Design review of a minibinder against Sulfobacillus chloramphenicol acetyltransferase

The target is chloramphenicol acetyltransferase from Sulfobacillus, possibly a single domain of it.

Target sequence: MQEPDLTLIRHLKNHGKFEEAREQLAQWMEAEADNPYLEFEMGLILDGLESLTDAIDFYNRAMEHDPPNALKRRIFISLANDLRLKGKIYDSRQWLEQARKEFPHDMAIDLFYALSLWKDDDRGSAFRLVWTMILNEPTFKDLDPYRTTLRHYSRHFNDRP

Starting binder sequence: MSFLERARDRVRRRQRRVAEDGVSSPAAVLALLFATMIVDDVDDGESSEETEEALSELFEIIESDDESSAASAVSIFLRFLASLAS

This is the structural model for those sequences.
Amino acid sequence: MQEPDLTLIRHLKNHGKFEEAREQLAQWMEAEADNPYLEFEMGLILDGLESLTDAIDFYNRAMEHDPPNALKRRIFISLANDLRLKGKIYDSRQWLEQARKEFPHDMAIDLFYALSLWKDDDRGSAFRLVWTMILNEPTFKDLDPYRTTLRHYSRHFNDRP
Amino acid sequence: MSFLERARDRVRRRQRRVAEDGVSSPAAVLALLFATMIVDDVDDGESSEETEEALSELFEIIESDDESSAASAVSIFLRFLASLAS
């Protein structure tokens, strides 16, 4: 499936015209059902309208329609972020666990995974994930002096001996 | 309009940008993570001078196009944690 030309839709979004973008995209979706690129873009528009429940529905539809890998990565992240904001922390983390299997060492995915652990009151695991991100990221070499301190606060944060 | 409520709005907007466009730099990612943890941990309606200073510094890293280091973000967060222990 080829990526559609979304220049007009993204122009409308970038200028705050979310309702106009939604209406235009809906017409395109009537002509091309089950296109995951259009479904994902509708999700993004609905995020801008703060209609998170509807955005999540479109992200799920996009995921069900065999998105190419580059699109699938973006759906994982947007879906997980909206689920966390709606308070569905376990659902968000479950999607991010799958995302981490398919896209290992992705900093955006790891960011939202750490946030899901933080919200789930597993702050020790969230802090250990941050430490792991630090150790696995080559550009973080200036953090070597902080290794012991980060490990200590991981144990301290969790309140678990 | 409270500092903390504005900070929460800024964090949510930046999280959405990361979800849509991906990350900009490793330092910005860590700064956003730490800022989110701080705003989630602090009660509504009250923020200390230390909390507001930490968030302001983290937002500078998040919004900067500079080669800010991850060490700066970690240092800010560790100072915040130390202020909670005292």
């Amino acid at each position: 499936m080829q990526e559609p030309d979304l220049t007009l839709i993204r122009h409308l979004k970038n200028h705050g015209k979310f309702e106009e973008a939604r209406e235009q995209l809906a017409q395109w979706m009537e002509a091309e059902a089950d296109n995951p690129y259009l479904e994902f873009e509708m999700g993004l528009i609905l995020d801008g309208l703060e209609s998170l429940t509807d955005a999540i529905d479109f992200y799920n539809r996009a995921m069900e329609h065999d998105p190419p890998n580059a699109l699938k990565r973006r759906i994982f992240i947007s879906l997980a972020n909206d689920l966390r904001l709606k308070g569905k922390i376990y659902d968000s983390r479950q999607w991010l666990e799958q995302a981490r299997k398919e896209f290992p060492h992705d900093m955006a995915i790891d960011l939202f995974y750490a946030l899901s652990l933080w919200k789930d009151d597993d702050r020790g695991s969230a802090f250990r994930l941050v430490w792991t991100m630090i150790l696995n990221e080559p550009t973080f070499k200036d953090l070597d002096p902080y290794r012991t301190t980060l490990r200590h606060y991981s144990r301290h944060f969790n309140d678990r001996p | 309009m409270s500092f903390l409520e504005r900070a929460r709005d800024r964090v949510r907007r930046r999280q959405r940008r990361v979800a849509e466009d991906g990350v900009s730099s490793p330092a910005a990612v860590l700064a956003l993570l730490f800022a989110t943890m701080i705003v989630d941990d602090v009660d509504d309606g009250e923020s200390s001078e230390e909390t507001e200073e930490a968030l302001s510094e983290l937002f500078e890293i998040i919004e900067s196009d500079d080669e800010s280091s991850a060490a700066s973000a970690v240092s800010i967060f560790l100072r915040f944690l130390a202020s909670l222990a005292s």

All structures and binding effects described here are computed, not measured, and may be mistaken.

The first candidate, E20M+L81M, ranks about level with the starting design, which remains the reference, the best design so far. In the binder's first helix, Met20 rests against the target's Leu44 just as Glu20 does. In the fourth helix, Met81 trades Leu81's contacts with the target's Tyr153 and Phe157 for one with Phe127. It still finds an aromatic partner, which may be why the pair makes little difference.

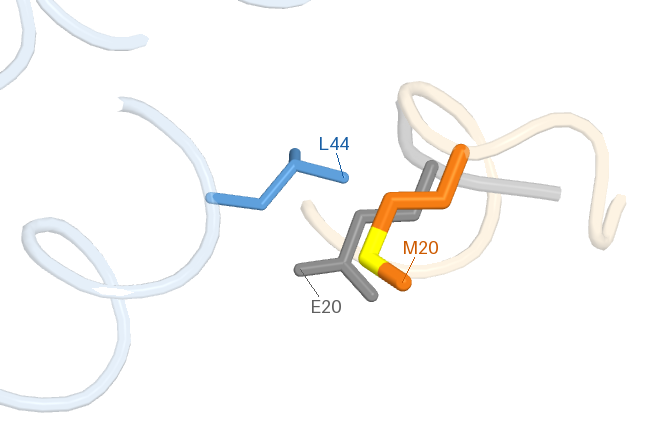
E20M beside the target's Leu44, with the old side chain in gray, the new one in orange and target residues in blue. These views use one predicted model apiece and draw its polar contacts as dashes; only those that persist from model to model count as bonds in the text.

With V29S+L30E, predicted affinity decreases sharply. Both positions lie in the binder's second helix, where Val29 touches the target's Met107 and Leu111, and Leu30 touches its Ile134 and Phe140. The candidate has no reliable modelled placement, so its new contacts are unknown. Serine probably offers too little nonpolar surface, and glutamate would bring a charge against hydrophobic side chains, but the two effects cannot be separated.

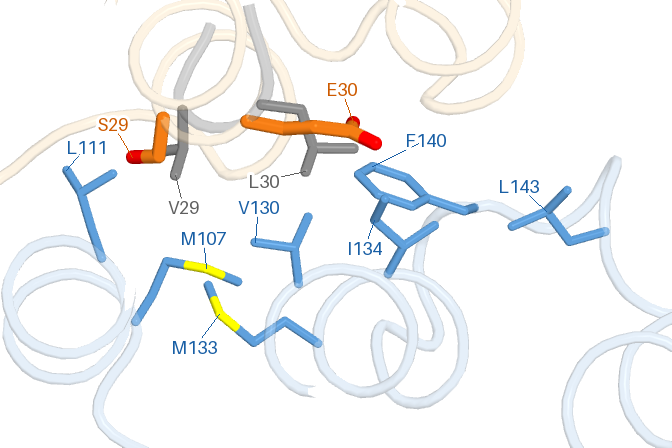
V29S+L30E with nearby target residues, including Met107, Leu111, Ile134 and Phe140.

P26S+D40M leaves predicted affinity essentially unchanged and is not kept. Early in the second helix, Ser26 retains Pro26's contacts with the target's Met107 and Phe140 but loses Glu137. Farther along, Met40 settles against the target's Trp118 and Lys119, which Asp40 only grazes. Other contacts appear too, including a salt bridge from the binder's Glu20 to the target's Lys13, yet they bring no net predicted gain.

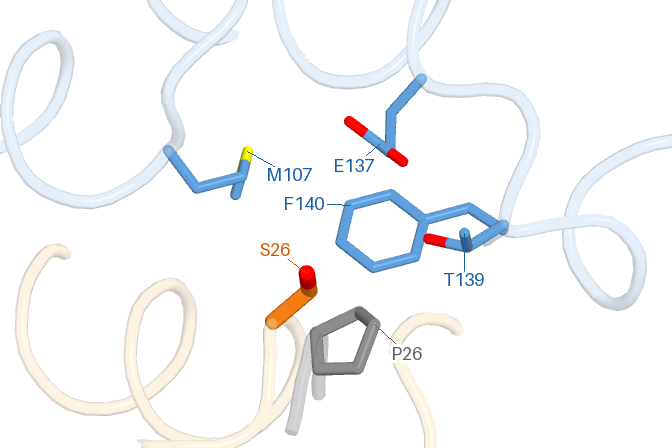
P26S near the target's Met107, Glu137, Thr139 and Phe140.

M37F+D41S ranks better and becomes the reference. Met37, in the second helix, touches only the target's Trp118. Phe37 lies against Ala114, Leu115, Trp118 and Val130, and also makes a backbone hydrogen bond with Trp118. A turn later, Ser41 gives up Asp41's salt bridge to the target's Arg123 and makes only glancing contact with that residue and Trp118. The target's Leu115 also gains the binder's Gln15 as a partner while losing Leu33. A broad, rigid ring filling a hydrophobic pocket is a plausible explanation, although this comparison cannot divide the credit between the edits.

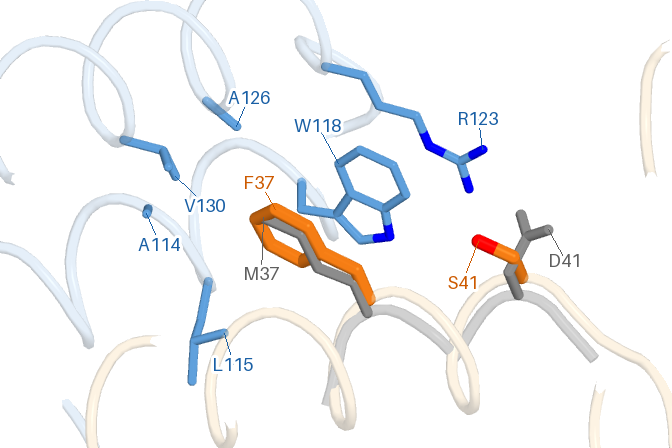
M37F+D41S among the target's Ala114, Leu115, Trp118, Arg123, Ala126 and Val130.

Predicted affinity is much lower for L33Q. In the reference, Leu33 projects from the middle of the second helix onto the target's Leu111, Val130 and Met133. With glutamine there, no dependable complex emerges. The two side chains are similar in size, so the likely problem is polarity: an amide buried among these residues would lose its hydrogen bonds to water with little to replace them.

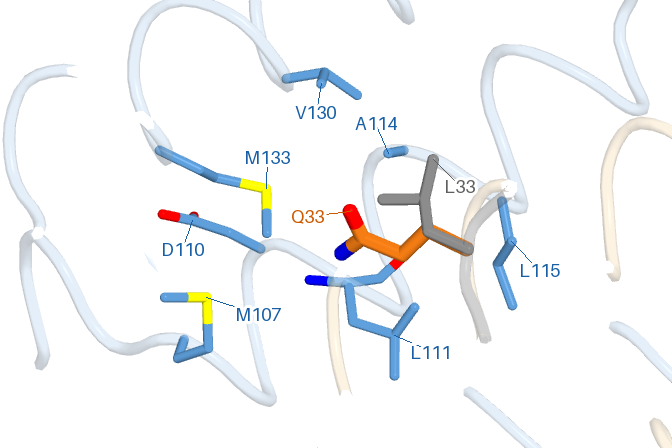
L33Q laid onto the earlier design's pose, near target residues including Leu111, Val130 and Met133.

V29K increases predicted affinity, and the edit is carried forward. Lys29 keeps the contacts that Val29 makes with the target's Met107 and Leu111 and extends to Ala108. Lysine has a long hydrocarbon stem, which can plausibly cover this patch while its charged tip stays in water. Serine, tried here earlier, has no such stem. In the fourth helix, meanwhile, the binder's Ala71 gains packing against the target's Asp142, and Leu78 loses touch with Tyr146.

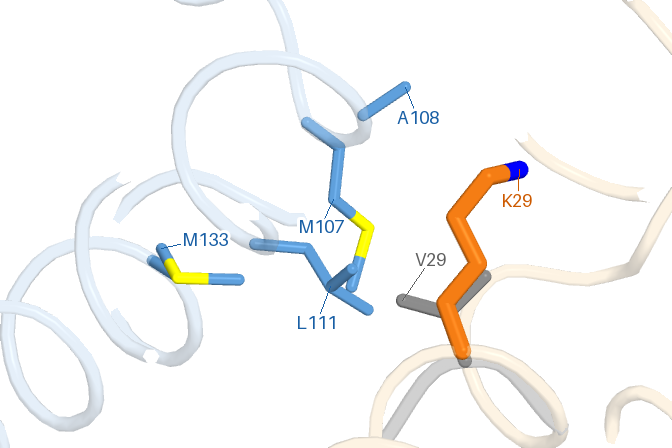
V29K alongside the target's Met107, Ala108, Leu111 and Met133.

R16H is expected to hurt considerably. Arg16, in the first helix, lies against the target's Asp47, and His16 still does. Elsewhere the changes are mixed: the binder's Phe37 loses the target's Ala114, Pro26 loses Glu137, Leu33 swaps Met133 for Leu115, and Leu78 gains Trp131. These shifts do not clearly explain so large a drop. One possibility is that a long, positively charged arginine suits the acidic Asp47 better than a shorter, mostly neutral histidine.

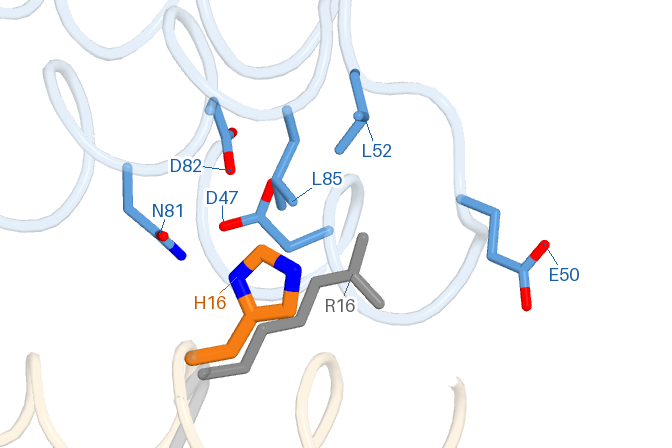
R16H with surrounding target residues, including Asp47, Glu50, Asn81 and Asp82.

For S41E+A70L, predicted affinity stays about where it is, and the reference stands. Ser41, which hydrogen-bonds to the target's Trp118 in the current reference, gives way to a glutamate that forms salt bridges with Arg123 and Arg160. In the fourth helix, Leu70 adds the target's Glu137 to Ala70's contact with Phe140. Other contacts come and go, with the binder's Ala19 moving from the target's Phe112 to Arg74 and Leu33 losing Val130. The losses may offset the gains, or the salt bridges may be worth little, as is common when they are exposed to water.

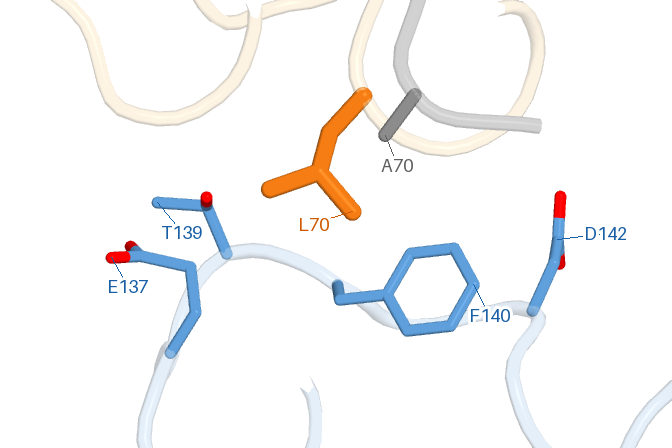
A70L next to the target's Glu137, Thr139, Phe140 and Asp142.

A19H+F37L ranks far worse. In the reference, the binder's Ala19 sits in the first helix against the target's Ile77 and Phe112, while Phe37 occupies the pocket beside Trp118. The candidate cannot be placed on the target with any certainty. Histidine may be too bulky for a spot that fits alanine, and leucine may leave the pocket partly empty. Either edit, or both, could be responsible.

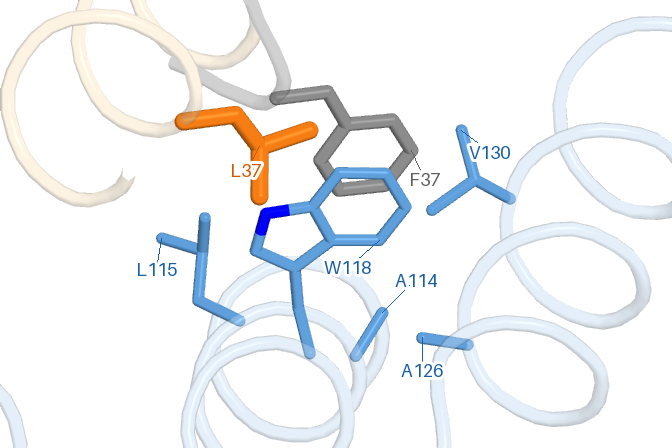
F37L among the target's Ala114, Leu115, Trp118, Ala126 and Val130.

F37Q causes a large decrease in predicted affinity. The modelled binding mode becomes uncertain, so there are no new contacts to compare with those of Phe37 on the target's Ala114, Leu115, Trp118 and Val130. As a single edit, it shows that the prediction depends strongly on this position. A flexible polar amide is presumably a poor substitute for a hydrophobic ring in these surroundings.

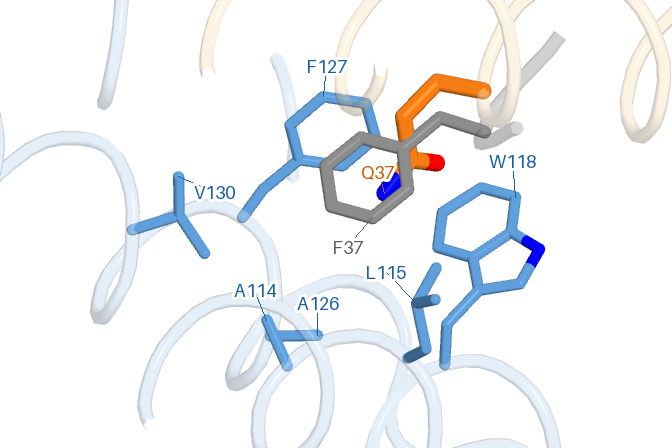
F37Q with the target's Ala114, Leu115, Trp118, Ala126, Phe127 and Val130.

With R16P, predicted affinity is far lower. The binder's Arg16 no longer supplies a positive side chain beside the target's Asp47, and no trustworthy arrangement of the complex is found. Proline also lacks the backbone amide hydrogen that a helix needs, so it may distort the first helix. That cannot be the whole story of this position, since histidine also fares badly. What the two edits share is the loss of arginine's reach and charge.

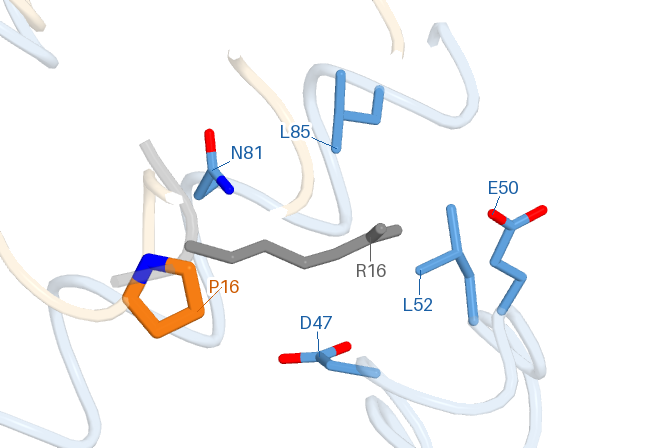
R16P near the target's Asp47, Glu50, Leu52, Asn81 and Leu85.

F37H is expected to hurt a great deal. It keeps a flat aromatic ring where the binder's Phe37 meets the target's Leu115, Trp118 and Val130, yet the candidate has no well-defined position on the target. Histidine's ring is smaller and contains polar nitrogens. Together with the glutamine result, this suggests that the pocket favors nonpolar bulk and that aromaticity alone is insufficient.

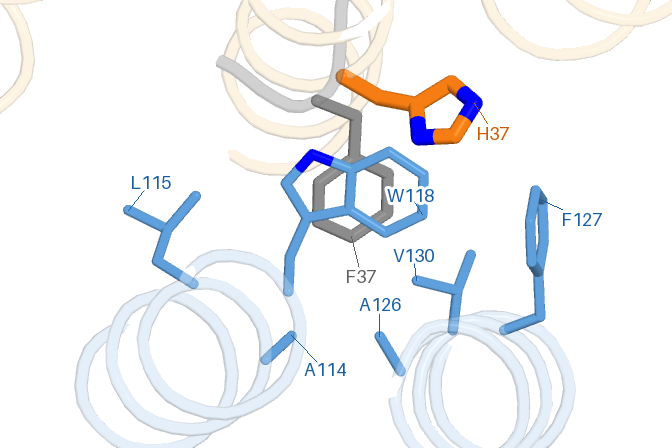
F37H in the site formed by the target's Ala114, Leu115, Trp118, Ala126, Phe127 and Val130.

L33F+F37Y ranks well below the reference, a large loss. Phe33 keeps Leu33's contacts with the target's Leu111 and Val130, drops Met133 and spreads onto Ala114 and Leu115. Tyr37 touches Trp118 and Phe127, but loses Phe37's contacts with Ala114, Leu115 and Val130 and the backbone hydrogen bond. The binder's Lys29 also comes away from the target's Leu111. Two large rings a turn apart may compete for the same space, or the tyrosine hydroxyl may fit poorly. The paired edits leave this open.

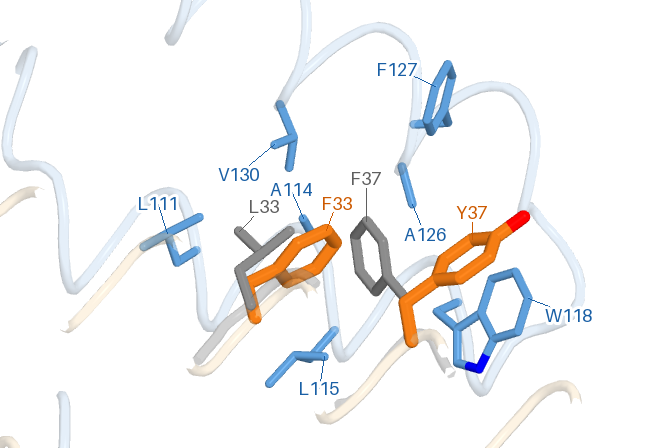
L33F+F37Y with target residues including Leu111, Ala114, Leu115, Trp118, Phe127 and Val130.

Predicted affinity decreases steeply with K29F+F37M. Phe29 touches the target's Met107 and Leu111 but, unlike Lys29, misses Ala108. Met37, the starting residue, keeps the packing and backbone hydrogen bond with Trp118 while giving up Ala114, Leu115 and Val130. Nearby, the binder's Pro26 loses the target's Met107 and Glu137, although Val23 picks up Met107 and Ala108. The reduced coverage at position 37 fits the earlier results, but Phe29 may share the responsibility.

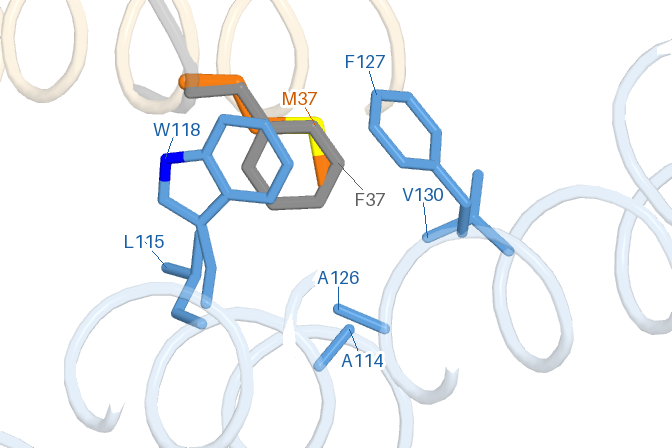
F37M beside the target's Ala114, Leu115, Trp118, Ala126, Phe127 and Val130.

A27I+D43P has higher predicted affinity, and both edits pass into the reference. Near the start of the second helix, Ala27 scarcely reaches Phe140, which lies in a target loop, whereas the larger Ile27 rests against it. Position 43 is in a binder loop and has no lasting contact with the target as either aspartate or proline, so any effect there is probably indirect. The binder's Glu67 also gains contact with the target's Thr139, while Ala71 stops packing against Asp142.

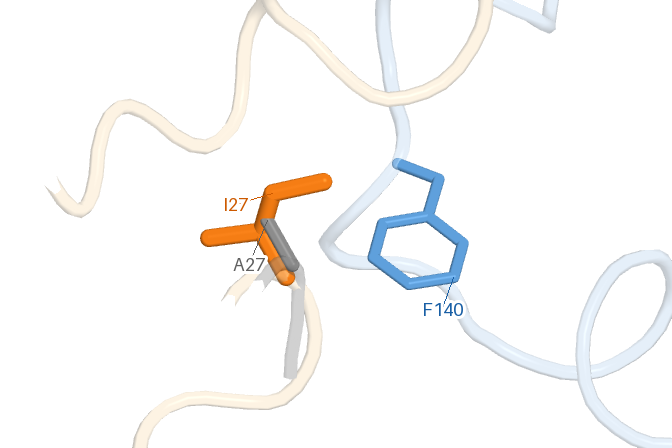
A27I next to the target's Phe140.

I27A ranks worse, so isoleucine stays. The binder's Ala27 again only brushes the target's Phe140, and new contacts from Val74 to the target's Leu143 and from Leu78 to Tyr153 do not make up the difference. Ala19 also loses the target's Phe112. Because Pro43 is still present, this candidate isolates a predicted benefit from Ile27, most likely from hydrophobic packing on the Phe140 ring. It does not establish whether Pro43 helps.

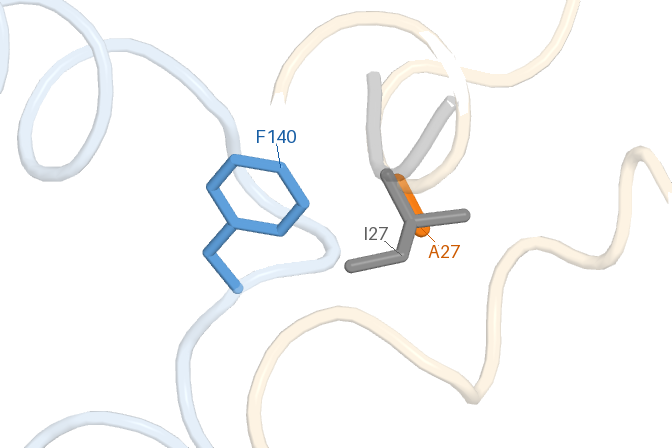
I27A with the target's Phe140.

The best design overall is the reference carrying A27I+V29K+M37F+D41S+D43P. It ranks far better than the start, and its interface is predicted with confidence.

Final binder sequence: MSFLERARDRVRRRQRRVAEDGVSSPIAKLALLFATFIVDSVPDGESSEETEEALSELFEIIESDDESSAASAVSIFLRFLASLAS

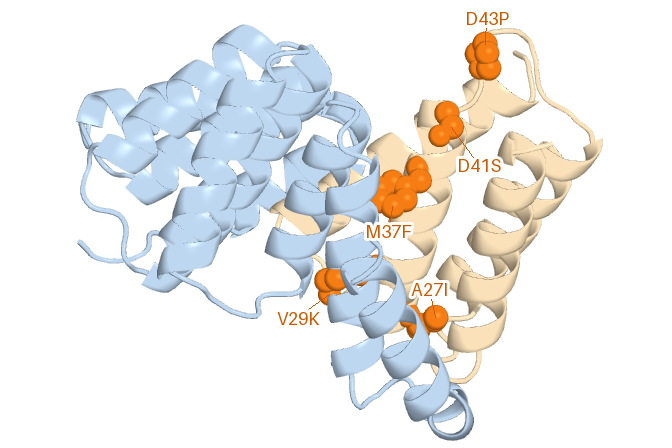
The whole final complex, with the target in pale blue, the binder in pale orange and side chains that differ from the start as orange spheres.

The predictions favor a binder whose second helix lays a continuous hydrophobic face along this target. They prefer phenylalanine at binder position 37, against the target's Ala114, Leu115, Trp118 and Val130, and leucine at position 33, against Leu111 and Val130. Isoleucine at position 27 covers the target's Phe140, alongside Leu30, whose own contribution is not isolated. At position 29, lysine's long stem suits the target's Met107, Ala108 and Leu111. In the first helix, the predictions favor arginine at position 16, beside the target's Asp47, and keeping Ala19 small is the cautious choice. The binder's Phe77, Leu78 and Leu81 complete the modelled interface around the target's Phe127.

Binder positions 20, 26, 40, 41, 70 and 81 appear more tolerant, though only on the evidence of paired edits, and extra salt bridges at position 41 come with no predicted gain. The changes to avoid are polar side chains at positions 33 and 37, histidine or proline at 16, and trimming 27 back to alanine. Paired edits also argue against a charge at position 30, a smaller hydrophobic residue at 37, and large rings at 33 and 37 together.